The target was a flavin reductase-like domain-containing protein from a Gammaproteobacteria bacterium.

Target sequence: MDMIICRNMDPDPVNKEFLRAMRGITSTVTVLSARDGESKEAMTATSVASLSLDPPKMLVCINHEATIHNIMKEGLGFCINILSVGQEGLADVCSVKEREEQRFLEGSWSEFEGIPYNEESQSNMFCNCIKTIEHTTHTIYLGEIIKVFNQGSFKPLLYKDGNYLA

Starting minibinder sequence: QVEEEIERVVRAALEEGDEPNYIVNVLAVLLKSFPSEEARQELFDAFVEALEKSGPPDAKEIAKELRDRFESLKRRDQQ

Predicted structure:
């Protein structure tokens, strides 16, 4: 979960009922990771969806206040790391702005064609950013899949109602 | 502006032969991501209009179902 778990203010009444309903939805926990030159960024995200299967495309939404937003652009490669059970620590580090310097120290990181990825994650989906759509506080990024790594077993980290599952 | 970009995204997904329910999940993620009701309404309207405009008959039925569900959620918030 990006900065949503750090919300300090009540939303207006209309937003409250929508957010309450959404808490019942189980989400896969991911970490987005990217590099632009010497700038390397990572951020925990659950705002990720499959947009298309053929050709394979993903959609991610990134809050403008997240530092990874500062480097994300059309043409940039990025990775969607679907976390494994046991990677709750990485998810926590990548969701707190004050721990930015610890993100690439947590776990085992490597690069595929200059794109950082976490080797312990359930899956690594490497994307080329093909479109950005700025809207209010967030930008929507579309990524075309260029490579996927998968672990042999299937134990993705899940999140529901403010808690990691299993 | 966002309307035109959403229309292109929805049209491309439908032309690629993806099932319309797949597109509904994309909309759910977008609505969850944006905290402002106005921002959500703009995305919702653009998305649904694109389905009505670009889709086969079942996409039109999905658009109607989405409108009904969204209005129901708004009414609960006002109680």
């Amino acid at each position: 979960m990006d900065m949503i778990i750090c919300r300090n203010m009540d939303p207006d009444p209309v937003n409250k009922e929508f957010l309450r309903a959404m808490r019942g939805i189980t989400s896969t926990v991911t970490v987005l990771s990217a590099r632009d030159g010497e700038s390397k960024e990572a951020m925990t995200a659950t705002s990720v969806a499959s947009l298309s299967l053929d050709p394979p495309k993903m959609l991610v939404c990134i809050n403008h206040e997240a530092t990874i937003h500062n480097i994300m652009k059309e043409g940039l490669g990025f990775c969607i790391n679907i976390l494994s059970v046991g990677q709750e620590g990485l998810a926590d580090v990548c969701s707190v702005k004050e721990r930015e310097e610890q993100r690439f120290l947590e776990g085992s990181w490597s690069e595929f064609e200059g794109i950082p990825y976490n080797e312990e994650s359930q899956s690594n989906m490497f994307c080329n950013c093909i479109k950005t759509i700025e809207h209010t506080t967030h930008t929507i990024y579309l990524g075309e899949i260029i490579k996927v790594f998968n672990q042999g077993s299937f134990k993705p980290l899940l999140y529901k109602d403010g808690n990691y599952l299993a | 502006q966002v309307e035109e970009e959403i229309e292109r995204v929805v049209r491309a997904a439908l032309e690629e032969g993806d099932e319309p329910n797949y597109i509904v999940n994309v909309l759910a993620v977008l609505l969850k991501s944006f905290p402002s009701e106005e921002a959500r309404q703009e995305l919702f309207d653009a998305f649904v209009e694109a389905l009505e405009k670009s889709g086969p008959p079942d996409a039109k039925e999905i658009a109607k179902e989405l409108r009904d569900r969204f209005e129901s959620l708004k009414r609960r918030d006002q109680q």

All structures were modelled rather than measured, so every effect on binding is a prediction.

The first mutant, K32L with R40L, was predicted to weaken binding greatly. In the starting binder, Lys32 lay against target Met22 and hydrogen-bonded to Ser27, while Arg40 rested on target Phe18 and hydrogen-bonded to Asn15. Leucine can supply nonpolar contact but neither side-chain hydrogen bond, which may be why the mutant could not be placed reliably on the target. The two effects could not be separated, and the starting design remained the parent, the best design so far.

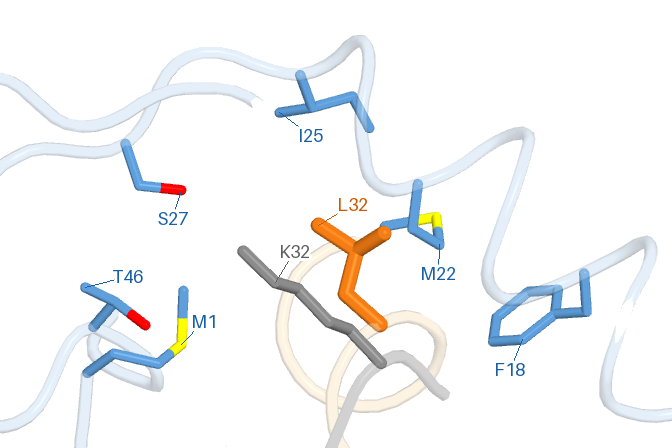
K32L laid onto the parent's pose, with the old side chain in gray, the new one in orange and target residues, including Met22 and Ser27, in blue. Each close-up shows one of several predicted models, with close polar atoms joined by dashes; the description keeps to bonds found in a majority of the models.

D77R gave a large predicted loss. Asp77, in a binder loop, had touched target Val14, whereas the arginine mutant had no dependable binding mode. A longer side chain of opposite charge may have fitted poorly there, although that contact alone did not explain so large an effect.

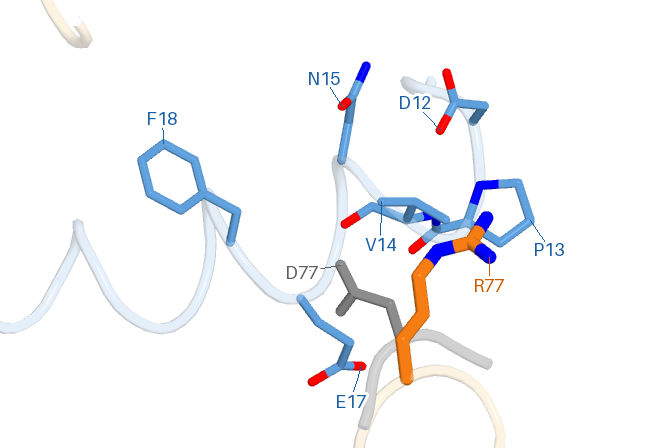
D77R laid onto the parent's pose, near target Asp12, Val14 and Asn15.

L43F was computed to be strongly unfavorable. Leu43, on binder helix 3, sat against target His135, as did binder Val2, Phe34, Ala39 and Glu42. With phenylalanine, no convincing complex formed, suggesting that this crowded site had little room for a rigid aromatic ring.

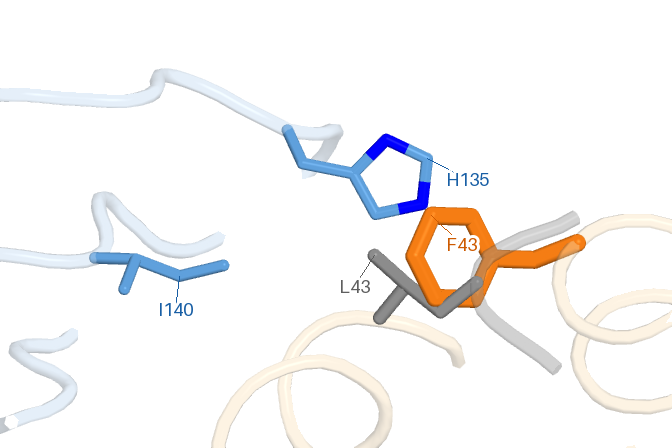
L43F superimposed on the parent's pose, beside target His135 and Ile140.

Together, E37A, A39I and L43V in helix 3 were expected to hurt binding severely. Binder Glu37 had touched target Val14 near the like-charged Asp12. Binder Ala39 had lain against target His135 and Thr136, with a backbone hydrogen bond to the histidine, which Leu43 also contacted. The mutant's placement was uncertain. Any relief of charge repulsion was perhaps outweighed by putting two β-branched residues, which suit helices less well, next to His135.

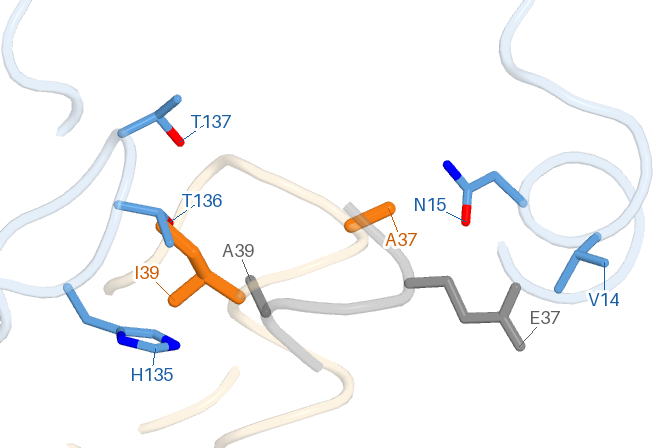
E37A and A39I laid onto the parent's pose, with target Val14, Asn15, His135 and Thr136.

The pair E16G and L73H produced a predicted gain. Glu16, on binder helix 1, had formed a salt bridge with target Lys57, hydrogen-bonded to Ser52 and touched Pro55. In the mutant the binder shifted, and Gly16 instead made backbone-to-backbone hydrogen bonds with target Leu53 and Asp54. Binder Lys32 also gained a hydrogen bond to the backbone of target Thr46, while binder Val9 left target Leu51 and binder Glu37 moved away from target Asp12.

Removing the side chain plausibly let the two backbones approach. Binder loop position 73 had no lasting target contact before or after, but its contribution could not be excluded. Both substitutions were carried forward.

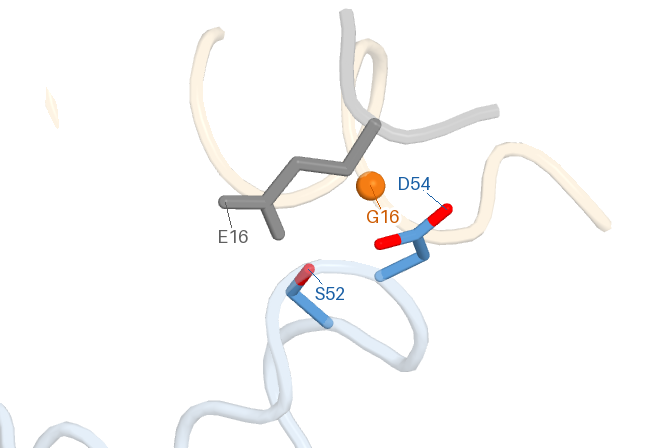
E16G with the old binder laid onto the new pose, beside target Ser52 and Asp54.

E15H left predicted binding essentially unchanged and was not kept. Glu15, on binder helix 1, only grazed target Asp54, and histidine found no stable partner, as might be expected at the rim of an interface.

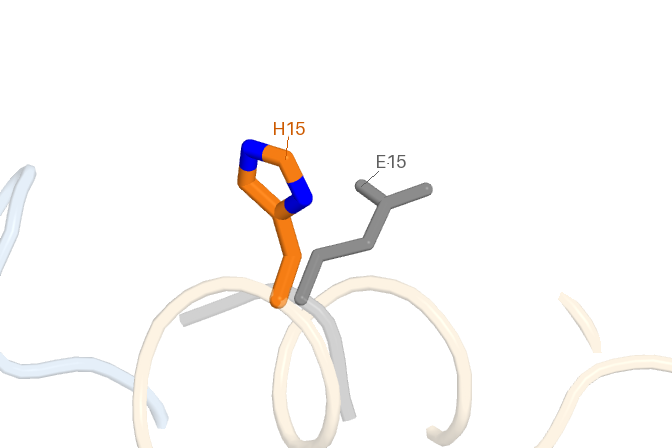
E15H, with no target residue near enough to be drawn.

A large predicted loss followed the combination of A28L, L30V and L43A. On binder helix 2, Ala28 had contacted target Met22, and Leu30 had nestled against target Leu59 and Ile140. Binder Leu43 had met target His135. The mutant had no reliable docked arrangement. Added bulk at position 28, gaps left by the two shortened leucines, or both could have been responsible.

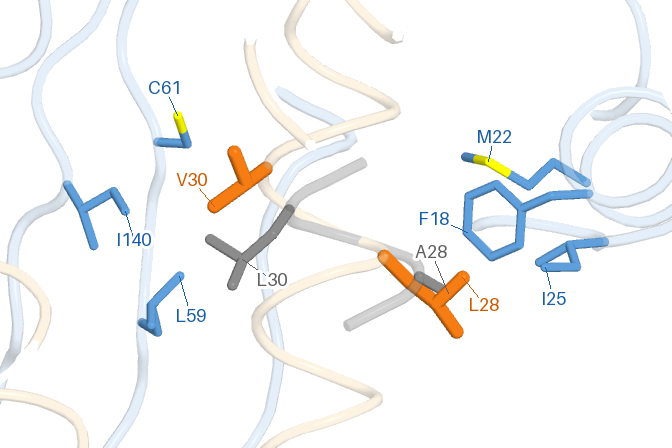
L30V and A28L, with target residues including Phe18, Met22, Leu59 and Ile140.

Q41K was computed to be about neutral, so the parent was retained. Gln41, on binder helix 3, made only glancing contact with target Asn15, and lysine made none that persisted. Binder Glu37 again came close to the like-charged target Asp12, without an evident net cost.

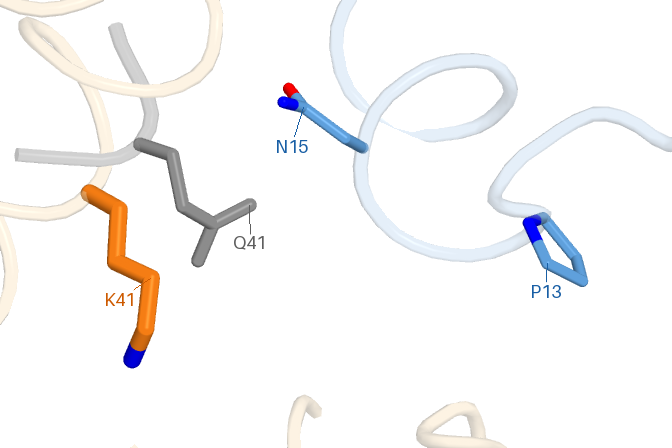
Q41K near target Pro13 and Asn15.

The mutant carrying E5K, E37K and E42V was predicted to weaken binding sharply. Glu5, on binder helix 1, had formed a salt bridge with target Lys131 and leaned on Ile133. Binder Glu42 had contacted target His135, while Glu37 merely brushed target Pro13 and Asn15. No well-defined complex emerged. Turning the attraction to Lys131 into repulsion was a plausible cause, though E5K was not tested alone.

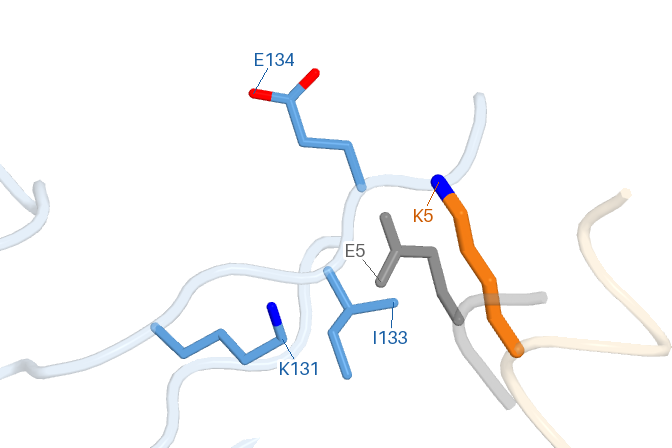
E5K beside target Lys131, Ile133 and Glu134.

Q41V was expected neither to help nor to hurt, and was set aside. Valine, like lysine, did not maintain binder Gln41's faint contact with target Asn15. Similar results for polar, charged and nonpolar residues suggested that this position contributed little.

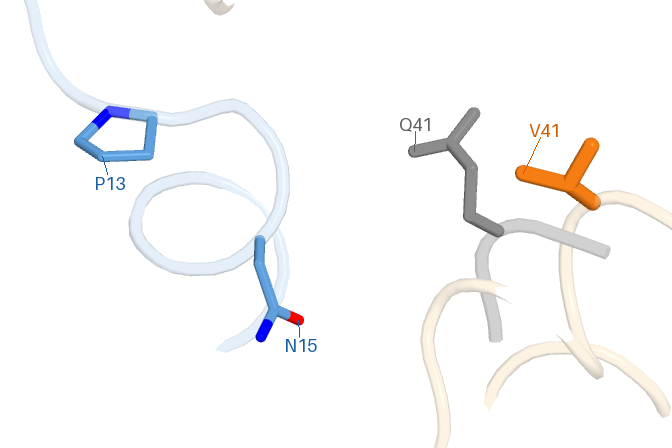
Q41V near target Pro13 and Asn15.

V2L was predicted to strengthen binding and passed into the parent. Both valine and leucine, near the start of binder helix 1, lay against target His135, so no new partner explained the gain. Leucine's longer reach may have covered the imidazole ring better, or its greater helix propensity may have steadied this end of the binder.

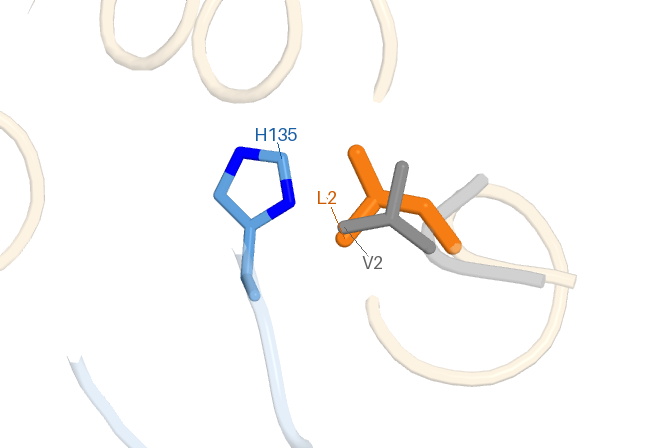
V2L beside target His135.

Combining L31I with H73W was computed to be highly unfavorable. Binder Leu31, on helix 2, had only skimmed target Phe18, and binder His73 had at most a fleeting contact with target Val14. These marginal contacts did not explain why the mutant lacked a credible bound position. A β-branched residue in the helix or a bulky indole in the loop might have disturbed local packing.

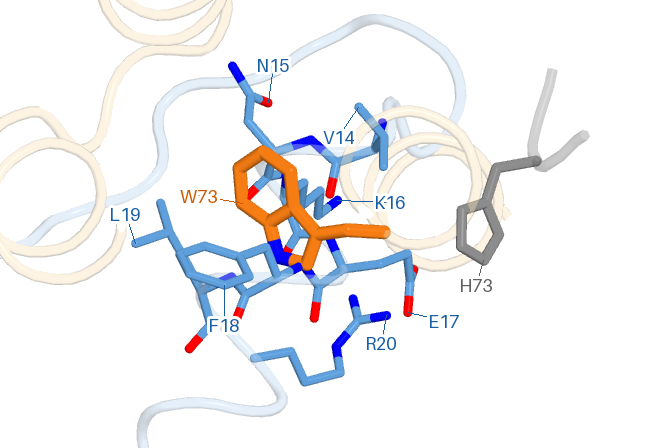
H73W laid onto the parent's pose, alongside target residues Val14 to Arg20.

A12I brought a predicted gain and was carried forward. Ala12, on binder helix 1, already touched target Leu51, and isoleucine kept that partner. The larger hydrocarbon side chain probably buried more of this nonpolar strand residue.

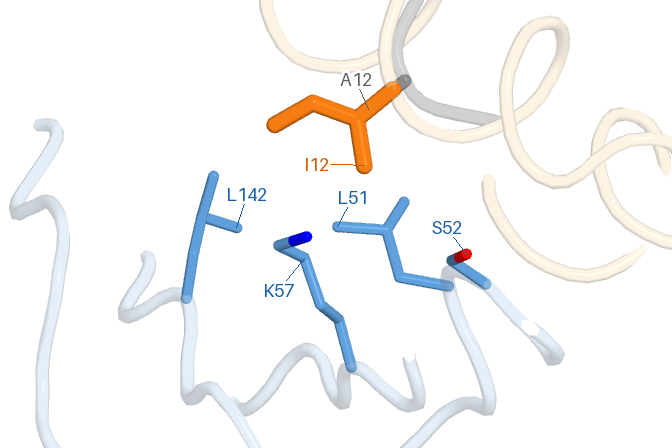
A12I with target Leu51, Ser52, Lys57 and Leu142.

The triple substitution D18L, S33A and A46L was expected to help. Binder loop residue Asp18 had scarcely reached target Leu53, whereas Leu18 lay along Leu51, Ser52 and Leu53. On binder helix 2, Ala33 gave up the serine's hydrogen bond to target Ser47 but kept the contact with Cys61 and the backbone hydrogen bond to His138. Position 46, on helix 3, made no persistent target contact in either form.

The binder also shifted. Its Ala39 lost a backbone hydrogen bond to target His135 and a contact with Thr136, and its Glu42 exchanged packing against His135 for a hydrogen bond. The new hydrophobic coverage by Leu18 was an appealing explanation, but no substitution was isolated. All three entered the parent.

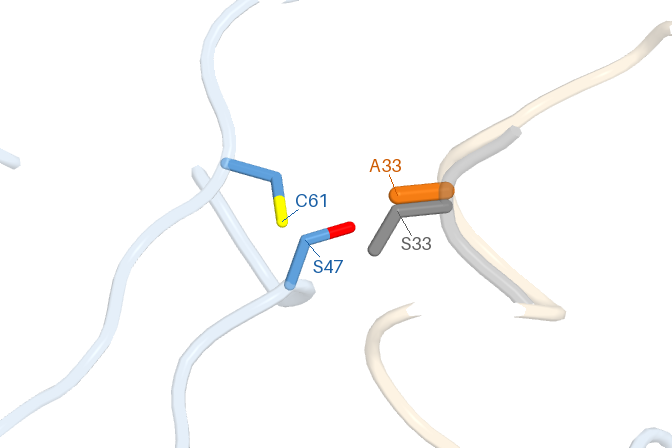
S33A beside target Ser47 and Cys61.

Y22Q made no appreciable difference to predicted binding and was not adopted. Tyr22, on binder helix 2, had contacted target Leu51 and Leu53 in the starting design but had no steady partner in the current parent, so there was probably little to lose. Glutamine just reached Leu53, the binder shifted, and its Arg40 lost contact with target Leu19.

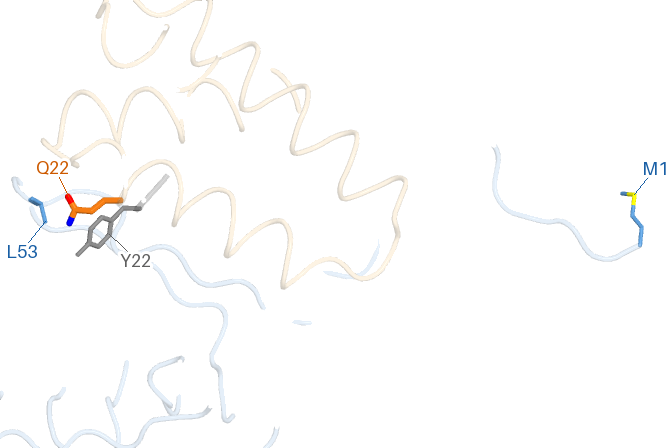
Y22Q with target Met1 and Leu53.

For L30I the computed effect was roughly neutral, and the parent stood. Although the binder moved, its Ile30 met target Leu59 and Ile140 as leucine had. This nonpolar patch appeared to tolerate different branching when side-chain volume was preserved.

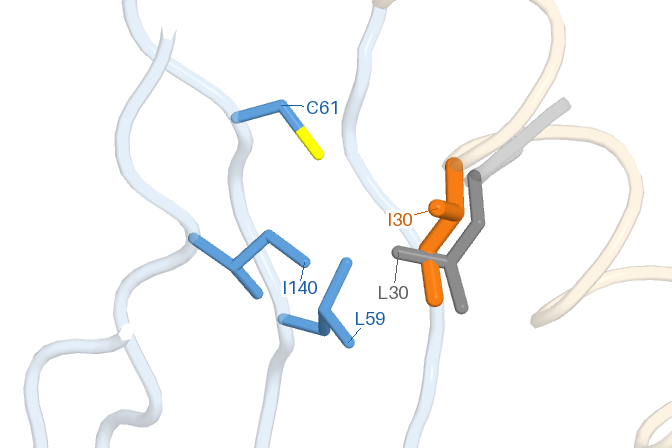
L30I with target Leu59, Cys61 and Ile140.

F47S resulted in a large predicted loss. Neither phenylalanine nor serine at this helix 3 position held a contact with the target, yet the binder shifted, separating its Leu18 from target Ser52 and its Arg40 from target Leu19. The effect was presumably indirect: the phenyl ring may have supported the binder's own fold in a way that a small polar residue could not.

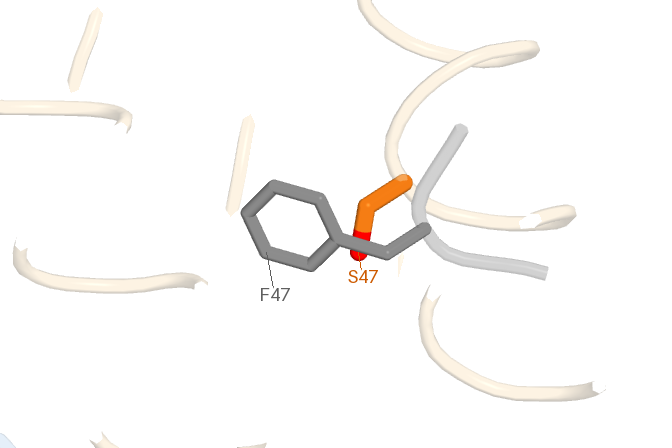
F47S, with no target residue close enough to be shown.

The best design overall carried V2L, A12I, E16G, D18L, S33A, A46L and L73H. It was predicted to bind far better than the starting design, and its interface was modelled with confidence.

Final sequence: QLEEEIERVVRIALEGGLEPNYIVNVLAVLLKAFPSEEARQELFDLFVEALEKSGPPDAKEIAKELRDRFESHKRRDQQ

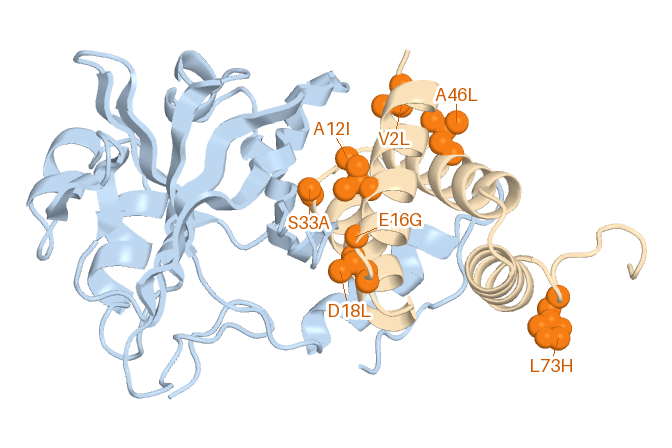
The whole final complex, with the target in pale blue, the binder in pale orange and side chains that differ from the start as orange spheres.

The predictions favored a binder that covered the target's strands with nonpolar side chains. Binder Ile12, Leu18 and Val26 gathered around target Leu51, binder Val29 lay over target Ser47 to Ala49, and leucine or isoleucine at position 30 met target Leu59 and Ile140. At target His135, the preferred design had leucines at binder positions 2 and 43, alongside Phe34. Small residues at positions 16 and 33, each introduced with other substitutions, were compatible with backbone hydrogen bonds to target loops, and an acidic residue at position 5 paired with target Lys131. Binder positions 15, 22 and 41 tolerated the replacements tried.

The predictions disfavored phenylalanine at binder position 43, arginine at 77 and serine in place of Phe47. Less specifically, because the evidence came from combined substitutions, they argued against replacing both Lys32 and Arg40 with leucine, reversing the charge of Glu5, shortening Leu30 or Leu43, enlarging Ala28 or Ala39, and pairing L31I with H73W.